# Mutations in a minibinder against Clostridium anti-sigma F factor

Target, anti-sigma F factor from Clostridium: MINVPNNNINIELLEYQANIKGIFDIKSIGSIIKTCHKEAISKYRNKSISNKFATCLYELIANAVEHGNENSNNKYVHINIAFLSNKITLRVEDEGQGFSWENYNYNFEESYEYRGRGLKIVKYYCDDLKFNHKGNIAYACIFI

Starting minibinder: METLKEKIKKLAKKAKESPNPGLAAFFGGLAAKDAAEEAGLPEEEAEKLDDGVQDFALSKDDDFDVDKVLAQ

All structures were computed rather than measured, so every effect on binding is a prediction.

## Helices 2 and 3 of the binder

The first design introduced E47Q and D50H into binder helix 3, where Glu47 had formed a salt bridge with target Lys38 and Asp50 with target Lys34. If both mutations were made, binding would probably be compromised. The complex could not be modelled with confidence, and the starting design remained the running best. Removing negative charge opposite these lysines was a plausible cause.

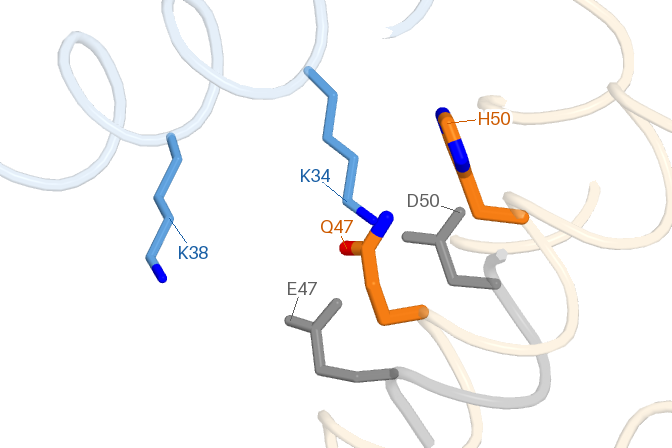
E47Q and D50H beside target Lys34 and Lys38, with old side chains in gray, new ones in orange and target residues in blue. Here and below, any dashes link polar atoms that lie close in one sampled model; the text follows the consensus of the predictions, so the two can differ.

G22D and L23D altered binder helix 2. Gly22 had grazed target Ile26 and Tyr58, while Leu23 had rested against target Thr55, Tyr58 and Glu59. In this variant, the predicted interaction was weakened. No reliable placement emerged, perhaps because the aspartates brought charge into a partly nonpolar patch beside an acidic target residue.

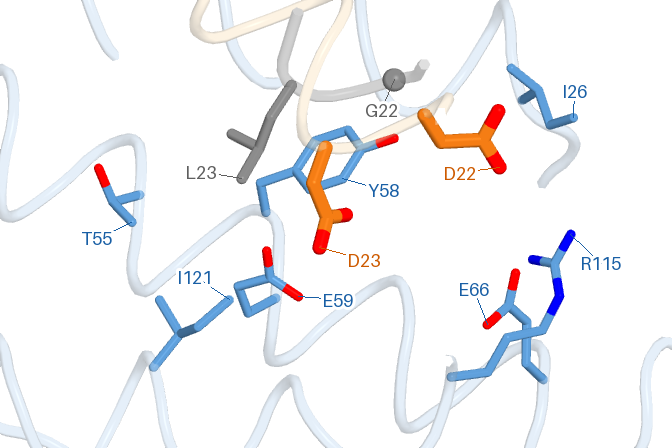
G22D and L23D with target Ile26, Thr55, Tyr58 and Glu59.

E47Q was next paired with Q54L, changing the binder's partner for target Lys38 and a helix 3 glutamine that had skimmed target Gly30, Ser31 and Lys34. According to the prediction, the pair made the binder worse at holding the target. Its position was uncertain, and any effect of leucine could not be separated from the loss of the Glu47 charge.

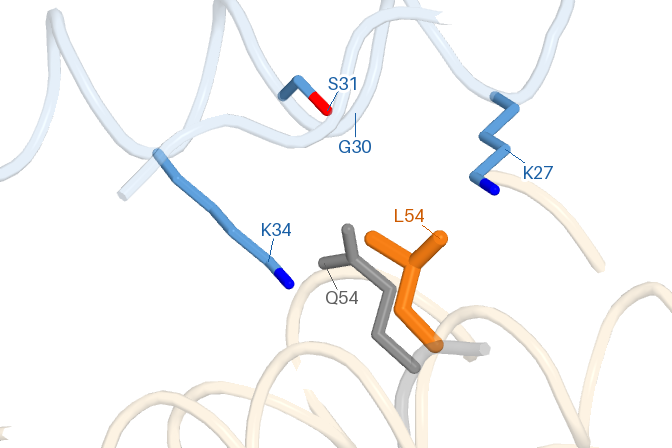
Q54L with target Lys27, Gly30, Ser31 and Lys34.

G22L and Q54F put larger nonpolar side chains at two lightly engaged binder positions, the first near target Ile26 and Tyr58 and the second near target Gly30. The predicted outcome was a loss of binding. Without a dependable model the cause stayed open, although leucine may have needed more room than the glycine site offered.

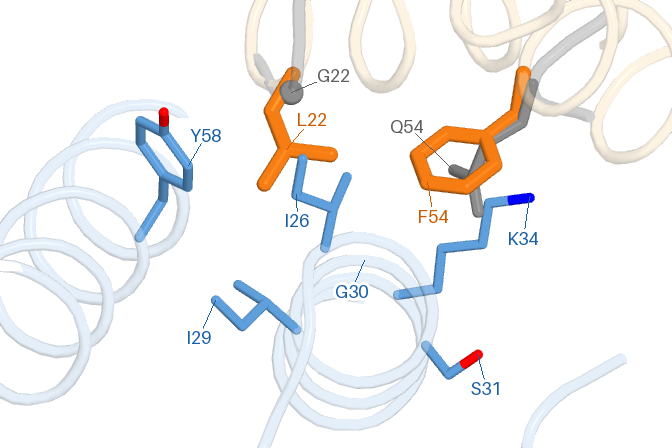
G22L and Q54F with target Ile26, Gly30, Lys34 and Tyr58.

L30M and D50N replaced binder Leu30, which had lain against target His37 from helix 2, and Asp50, which had paired with target Lys34. With these mutations, binding would probably be impaired. The binder again had no well-defined placement. Asparagine kept the shape of aspartate without its charge, so it may have given up an attraction while adding little packing.

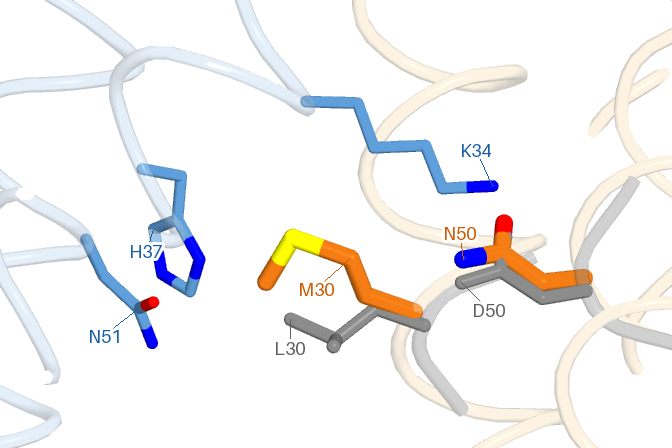
L30M and D50N with target Lys34, His37 and Asn51.

N20G and D51M changed binder Asn20, a loop residue hydrogen-bonded to target Glu59, and Asp51, a helix 3 residue salt-bridged to target Lys34. In this variant, the computed interaction was weakened. The model was too uncertain to show new contacts, but neither replacement side chain could have reproduced the original polar bond. The starting design was still the running best.

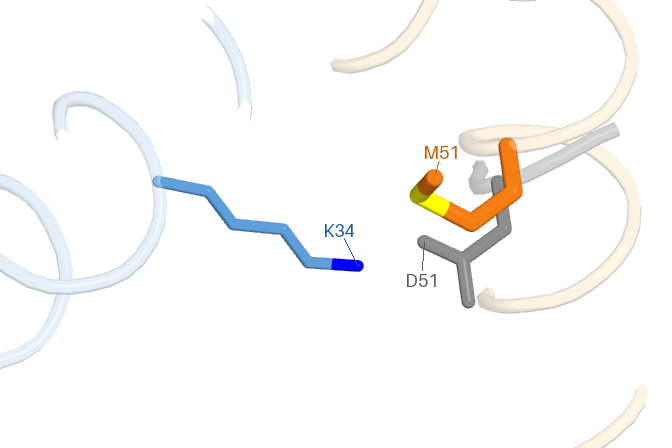
D51M with target Lys34.

## The surface around target Lys34 and His37

F26H and D50W changed binder Phe26, which had nestled among target Ile33, Lys34, His37 and Ala54 from helix 2, and Asp50, the partner of target Lys34. According to the prediction, they made the binder much better at holding the target, and this design became the running best.

His26 still packed against target Ile33, Lys34 and His37, and added a hydrogen bond to His37. Trp50 lay against target Lys34 and Lys38, and binder Phe27 took over from Leu30 in packing on target His37. Histidine probably supplied both a flat ring and a polar partner, while tryptophan could cover the long hydrocarbon stems of the lysines. The gain could not be divided between the two mutations.

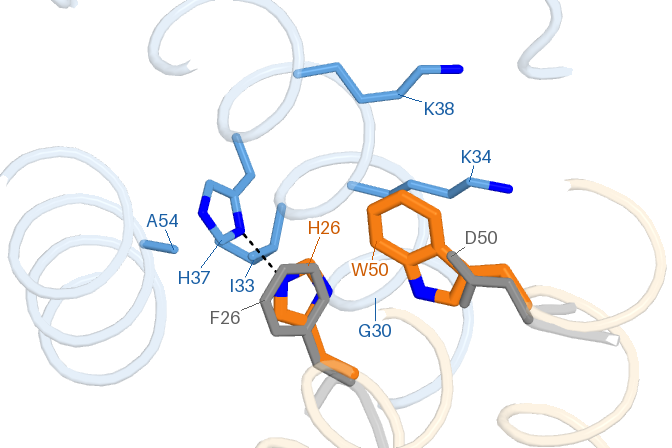
F26H and D50W with target Ile33, Lys34, His37 and Lys38.

H26N and E47Q replaced the binder histidine bonded to target His37 and the glutamate that now bridged both target Lys34 and Lys38. The predicted outcome was a large loss of binding, with no trustworthy model of the complex. Asparagine could form hydrogen bonds but lacked a ring for packing, and glutamine lacked the charge, so either might have been responsible.

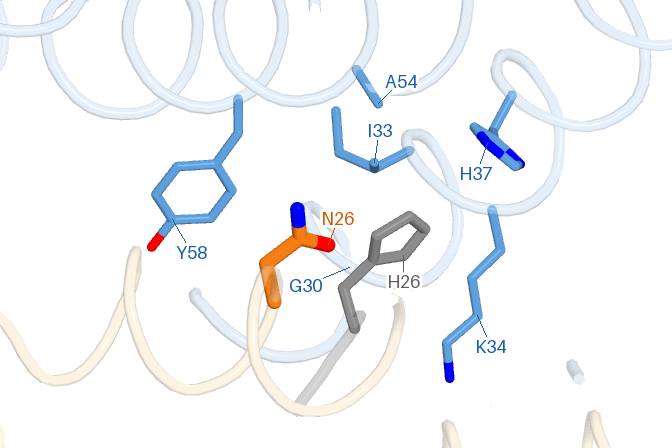
H26N with target Ile33, Lys34 and His37.

## The binder loop and the length of helix 3

N20M and Q54Y were then applied to the running best, in which binder Asn20 only brushed target Tyr58 and Glu59, and binder Gln54 only brushed target Gly30. If both were made, binding would probably be improved, and they were carried forward.

Tyr54 packed on target Gly30 and hydrogen-bonded to the backbone of target Ile26 and Gly30, whereas Met20 made only faint contact with target Ile121. A glycine leaves room on a helix surface for a ring to approach the backbone, which may explain the fit. The contacts pointed toward tyrosine, although it was not tested alone.

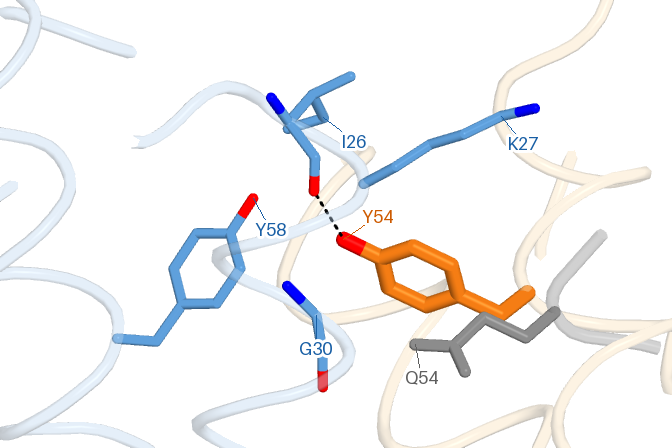
Q54Y with target Ile26, Lys27, Gly30 and Tyr58.

E47K and L58I changed binder Glu47, paired with target Lys34 and Lys38, and binder Leu58, which touched target Ile26 from helix 3. In this variant, the predicted interaction was weakened. Ile58 still met target Ile26 and also reached Lys27, but binder Lys47 placed a positive charge close to target Lys38. Exchanging attraction for repulsion was the likelier cause.

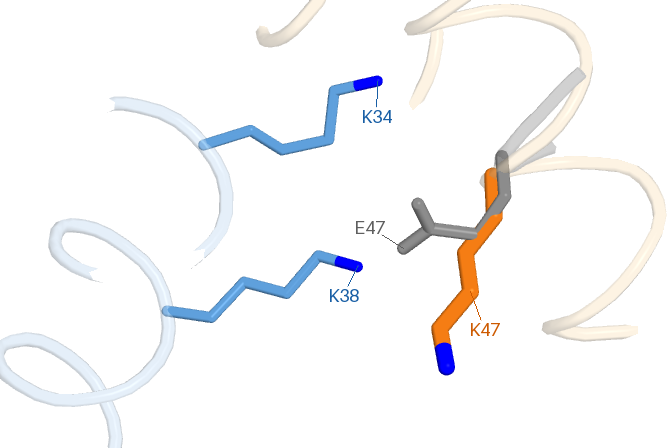
E47K with target Lys34 and Lys38.

P19L replaced a binder loop proline whose backbone hydrogen-bonded to target Tyr114, and W50D restored aspartate where tryptophan had covered target Lys34 and Lys38. According to the prediction, the binder became much worse at holding the target. Leu19 merely grazed target Arg117, and Asp50 hardly reached target Lys34. This suggested that packing mattered more than charge at position 50, though the altered loop may also have contributed.

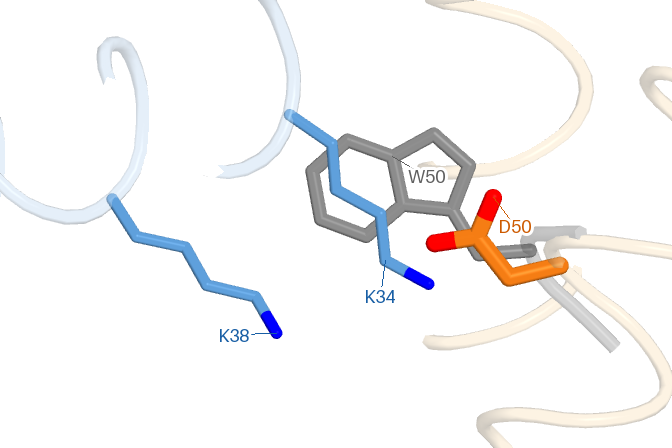
W50D with target Lys34 and Lys38.

## Binder contacts with target Ile26 and His37

P21L and G22L altered the start of binder helix 2, where Pro21 had lightly touched target Tyr114 and Gly22 target Tyr58. The predicted outcome was a large loss of binding. Leu21 found no stable partner, while Leu22 pressed against target Ile26 and Tyr58. Binder Leu23 lost its packing on target Glu59, and binder Tyr54 and Leu58 lost their hydrogen bond and packing, respectively, with target Ile26. Added bulk at position 22 may have displaced these neighbours.

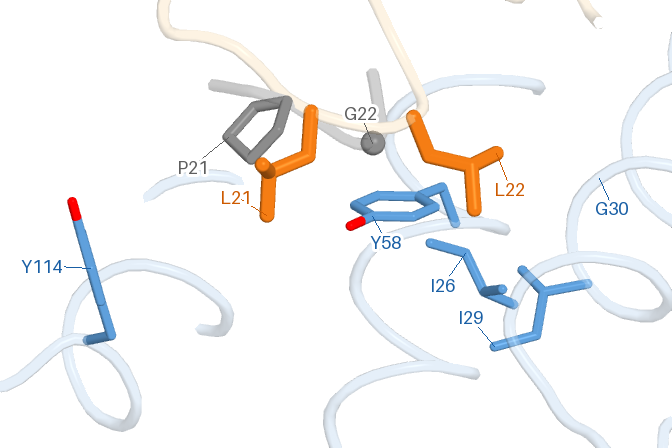
P21L and G22L with target Ile26, Tyr58 and Tyr114.

H26F and E47D replaced the binder histidine bonded to target His37 and shortened the glutamate spanning target Lys34 and Lys38. If both were made, binding would probably be compromised. Phe26 regained contact with target Ala54 but could not form the hydrogen bond, and binder Leu30 replaced Phe27 against target His37. Asp47 bridged only target Lys34, and binder Trp50 also lost target Lys38. Both the polar ring and the reach of glutamate may have mattered.

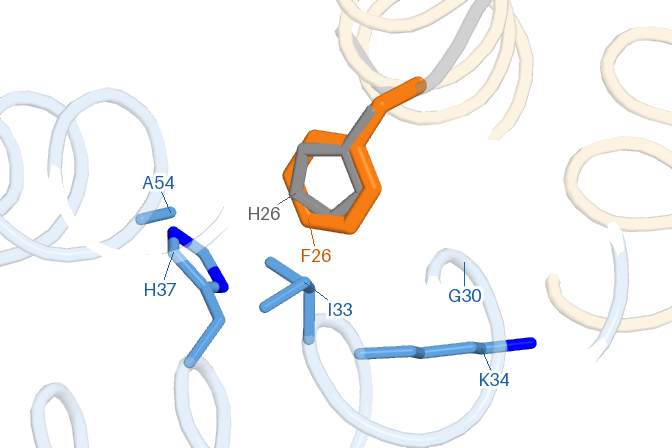
H26F with target Ile33, Lys34, His37 and Ala54.

L58F alone changed the binder leucine resting on target Ile26. In the L58F variant, the predicted interaction was strengthened, and it became the running best. Phe58 kept that contact, and binder Tyr54 now packed on target Ile26 as well. The gain belonged to this single mutation, probably because the two rings enclosed the nonpolar isoleucine more fully.

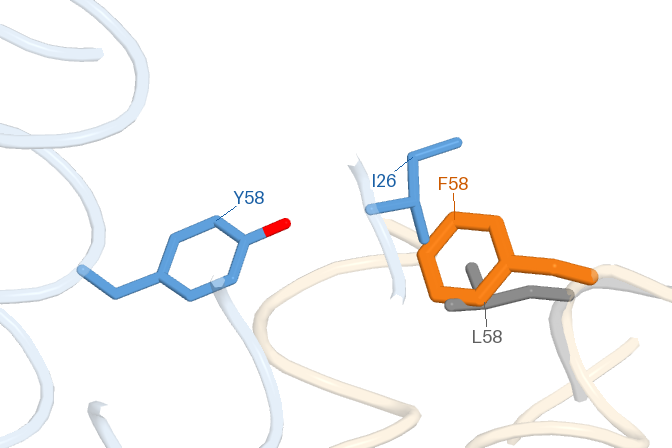
L58F with target Ile26 and Tyr58.

## Charged residues and the helix 2 face

K33E and D51N changed binder Lys33, a helix 2 residue without a consistent target contact, and Asp51, salt-bridged to target Lys34. According to the prediction, they made the binder worse at holding the target. Glu33 paired with target Lys38, but Asn51 offered target Lys34 only a hydrogen bond, and binder Glu47 lost its backbone hydrogen bond with that lysine. The new salt bridge apparently did not compensate for these changes.

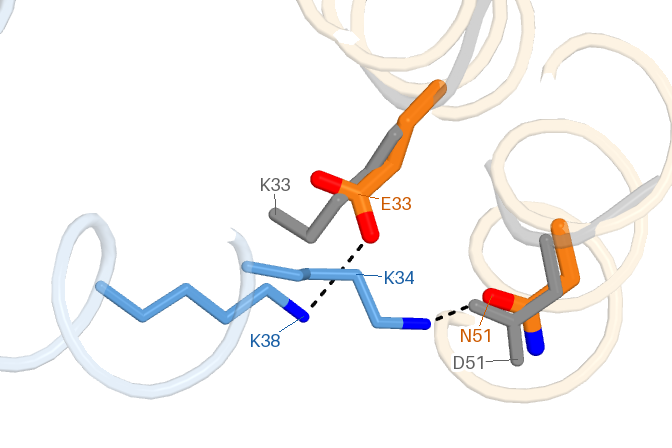
K33E and D51N with target Lys34 and Lys38.

G22K and H26L replaced binder Gly22, just touching target Tyr58, and His26, set against target Ile33, Lys34 and His37. The predicted outcome was a large loss of binding. Lys22 packed on target Ile26, Tyr58 and Ala62 and paired with target Glu66, and binder Tyr54 gained a hydrogen bond to target Tyr58. However, Leu26 touched only target Ile33 and Tyr58, while binder Leu23, Phe27 and Trp50 lost target Tyr58, His37 and Lys38, respectively. The binder appeared to have shifted away from its established contacts.

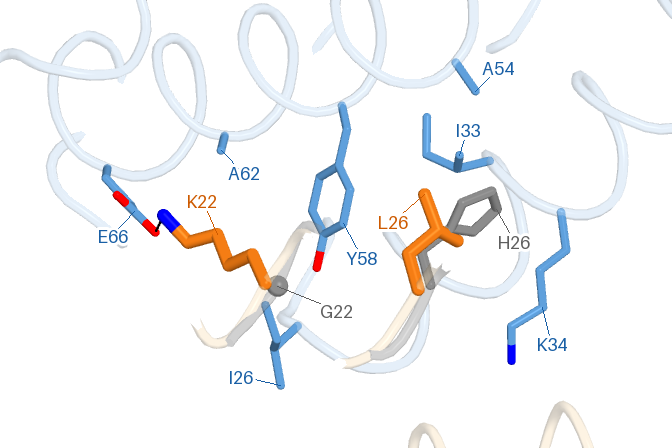
G22K and H26L with target Ile26, Ile33, Lys34, Tyr58 and Glu66.

M20R and L30V changed binder Met20, which by now packed on target Arg117, and Leu30, which skimmed target His37 and Asn51. With these mutations, binding would probably be impaired. Arg20 paired with target Glu59 and packed on target Ile121, but sat close to the like charge of target Arg117, which may have offset those contacts. Val30 only grazed target His37, and binder Glu47 lost its backbone hydrogen bond with target Lys34.

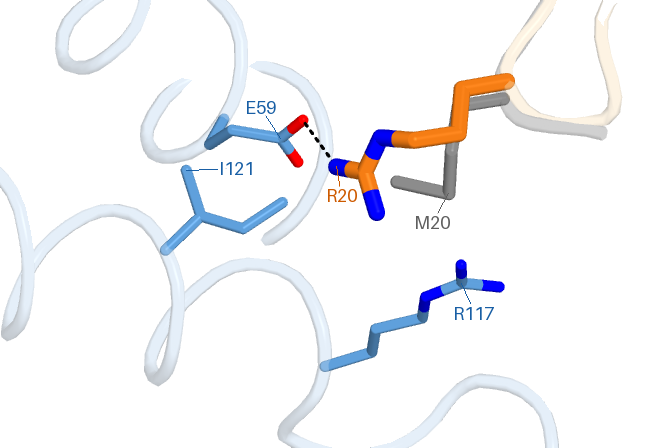
M20R with target Glu59, Arg117 and Ile121.

K33E, at the binder lysine with no steady partner, was combined with D55Q, at a helix 3 aspartate salt-bridged to target Lys27. In this variant, the computed interaction was weakened. Glu33 bridged target Lys34 and Lys38, Gln55 hydrogen-bonded to the backbone of target Lys27, and binder Leu30 and Trp50 gained packing. Yet binder Glu47 lost its bonds to target Lys34, and binder Met20 left target Arg117. Glu33 may have competed with Glu47, while glutamine gave up a charge pair.

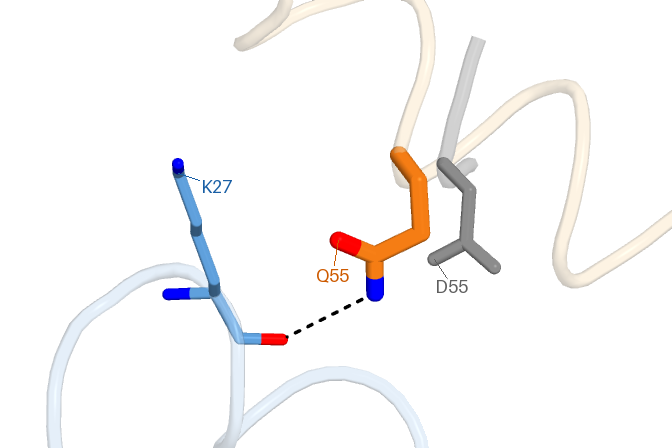
D55Q with target Lys27.

H26F and D34E changed binder His26, bonded to target His37, and binder Asp34, a helix 2 residue that no longer had a regular target contact. According to the prediction, the binder became much worse at holding the target. Glu34 paired with target Lys47, and Phe26 packed much as in the starting design, without the hydrogen bond. Binder Phe27 lost target His37, and binder Glu47 lost its salt bridge to target Lys38 and its backbone bond with target Lys34. As before, histidine seemed to help organize the surrounding contacts.

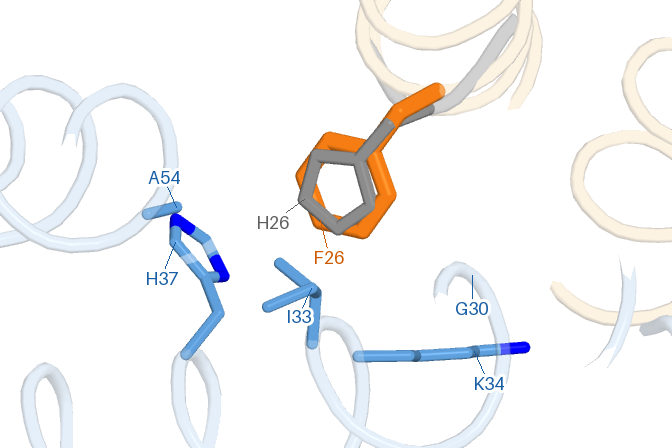
H26F with target Ile33, Lys34, His37 and Ala54.

## The interface as a whole

The best design overall carried N20M, F26H, D50W, Q54Y and L58F. Its interface was modelled with confidence, and its predicted binding was far better than that of the starting design.

Final minibinder: METLKEKIKKLAKKAKESPMPGLAAHFGGLAAKDAAEEAGLPEEEAEKLWDGVYDFAFSKDDDFDVDKVLAQ

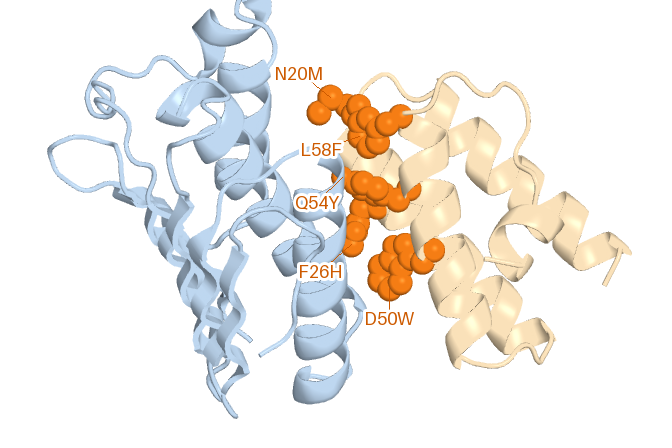
The final complex, with the target in pale blue, the binder in pale orange and side chains that differ from the start as orange spheres.

The predictions favored a mixture of aromatic packing and well-placed acids along binder helix 3. Trp50 covered target Lys34 and Lys38, Tyr54 met the target backbone near Gly30, and Phe58 joined it against target Ile26. Binder Glu47, Asp51 and Asp55 supplied negative charge to target Lys38, Lys34 and Lys27. On helix 2, they favored a hydrogen-bonding ring at position 26, with Phe27 beside it on target His37 and nonpolar Leu23 against target Thr55, Tyr58 and Glu59. Uncharged Met20 suited the loop position beside target Arg117.

The predictions disfavored enlarging binder Gly22, replacing His26, neutralizing the helix 3 acids, shortening Glu47, and placing positive charge beside target Lys38 or Arg117. Extra salt bridges brought no predicted gain when established contacts were lost with them. Only L58F was tested alone, so the other preferences were inferred from paired mutations.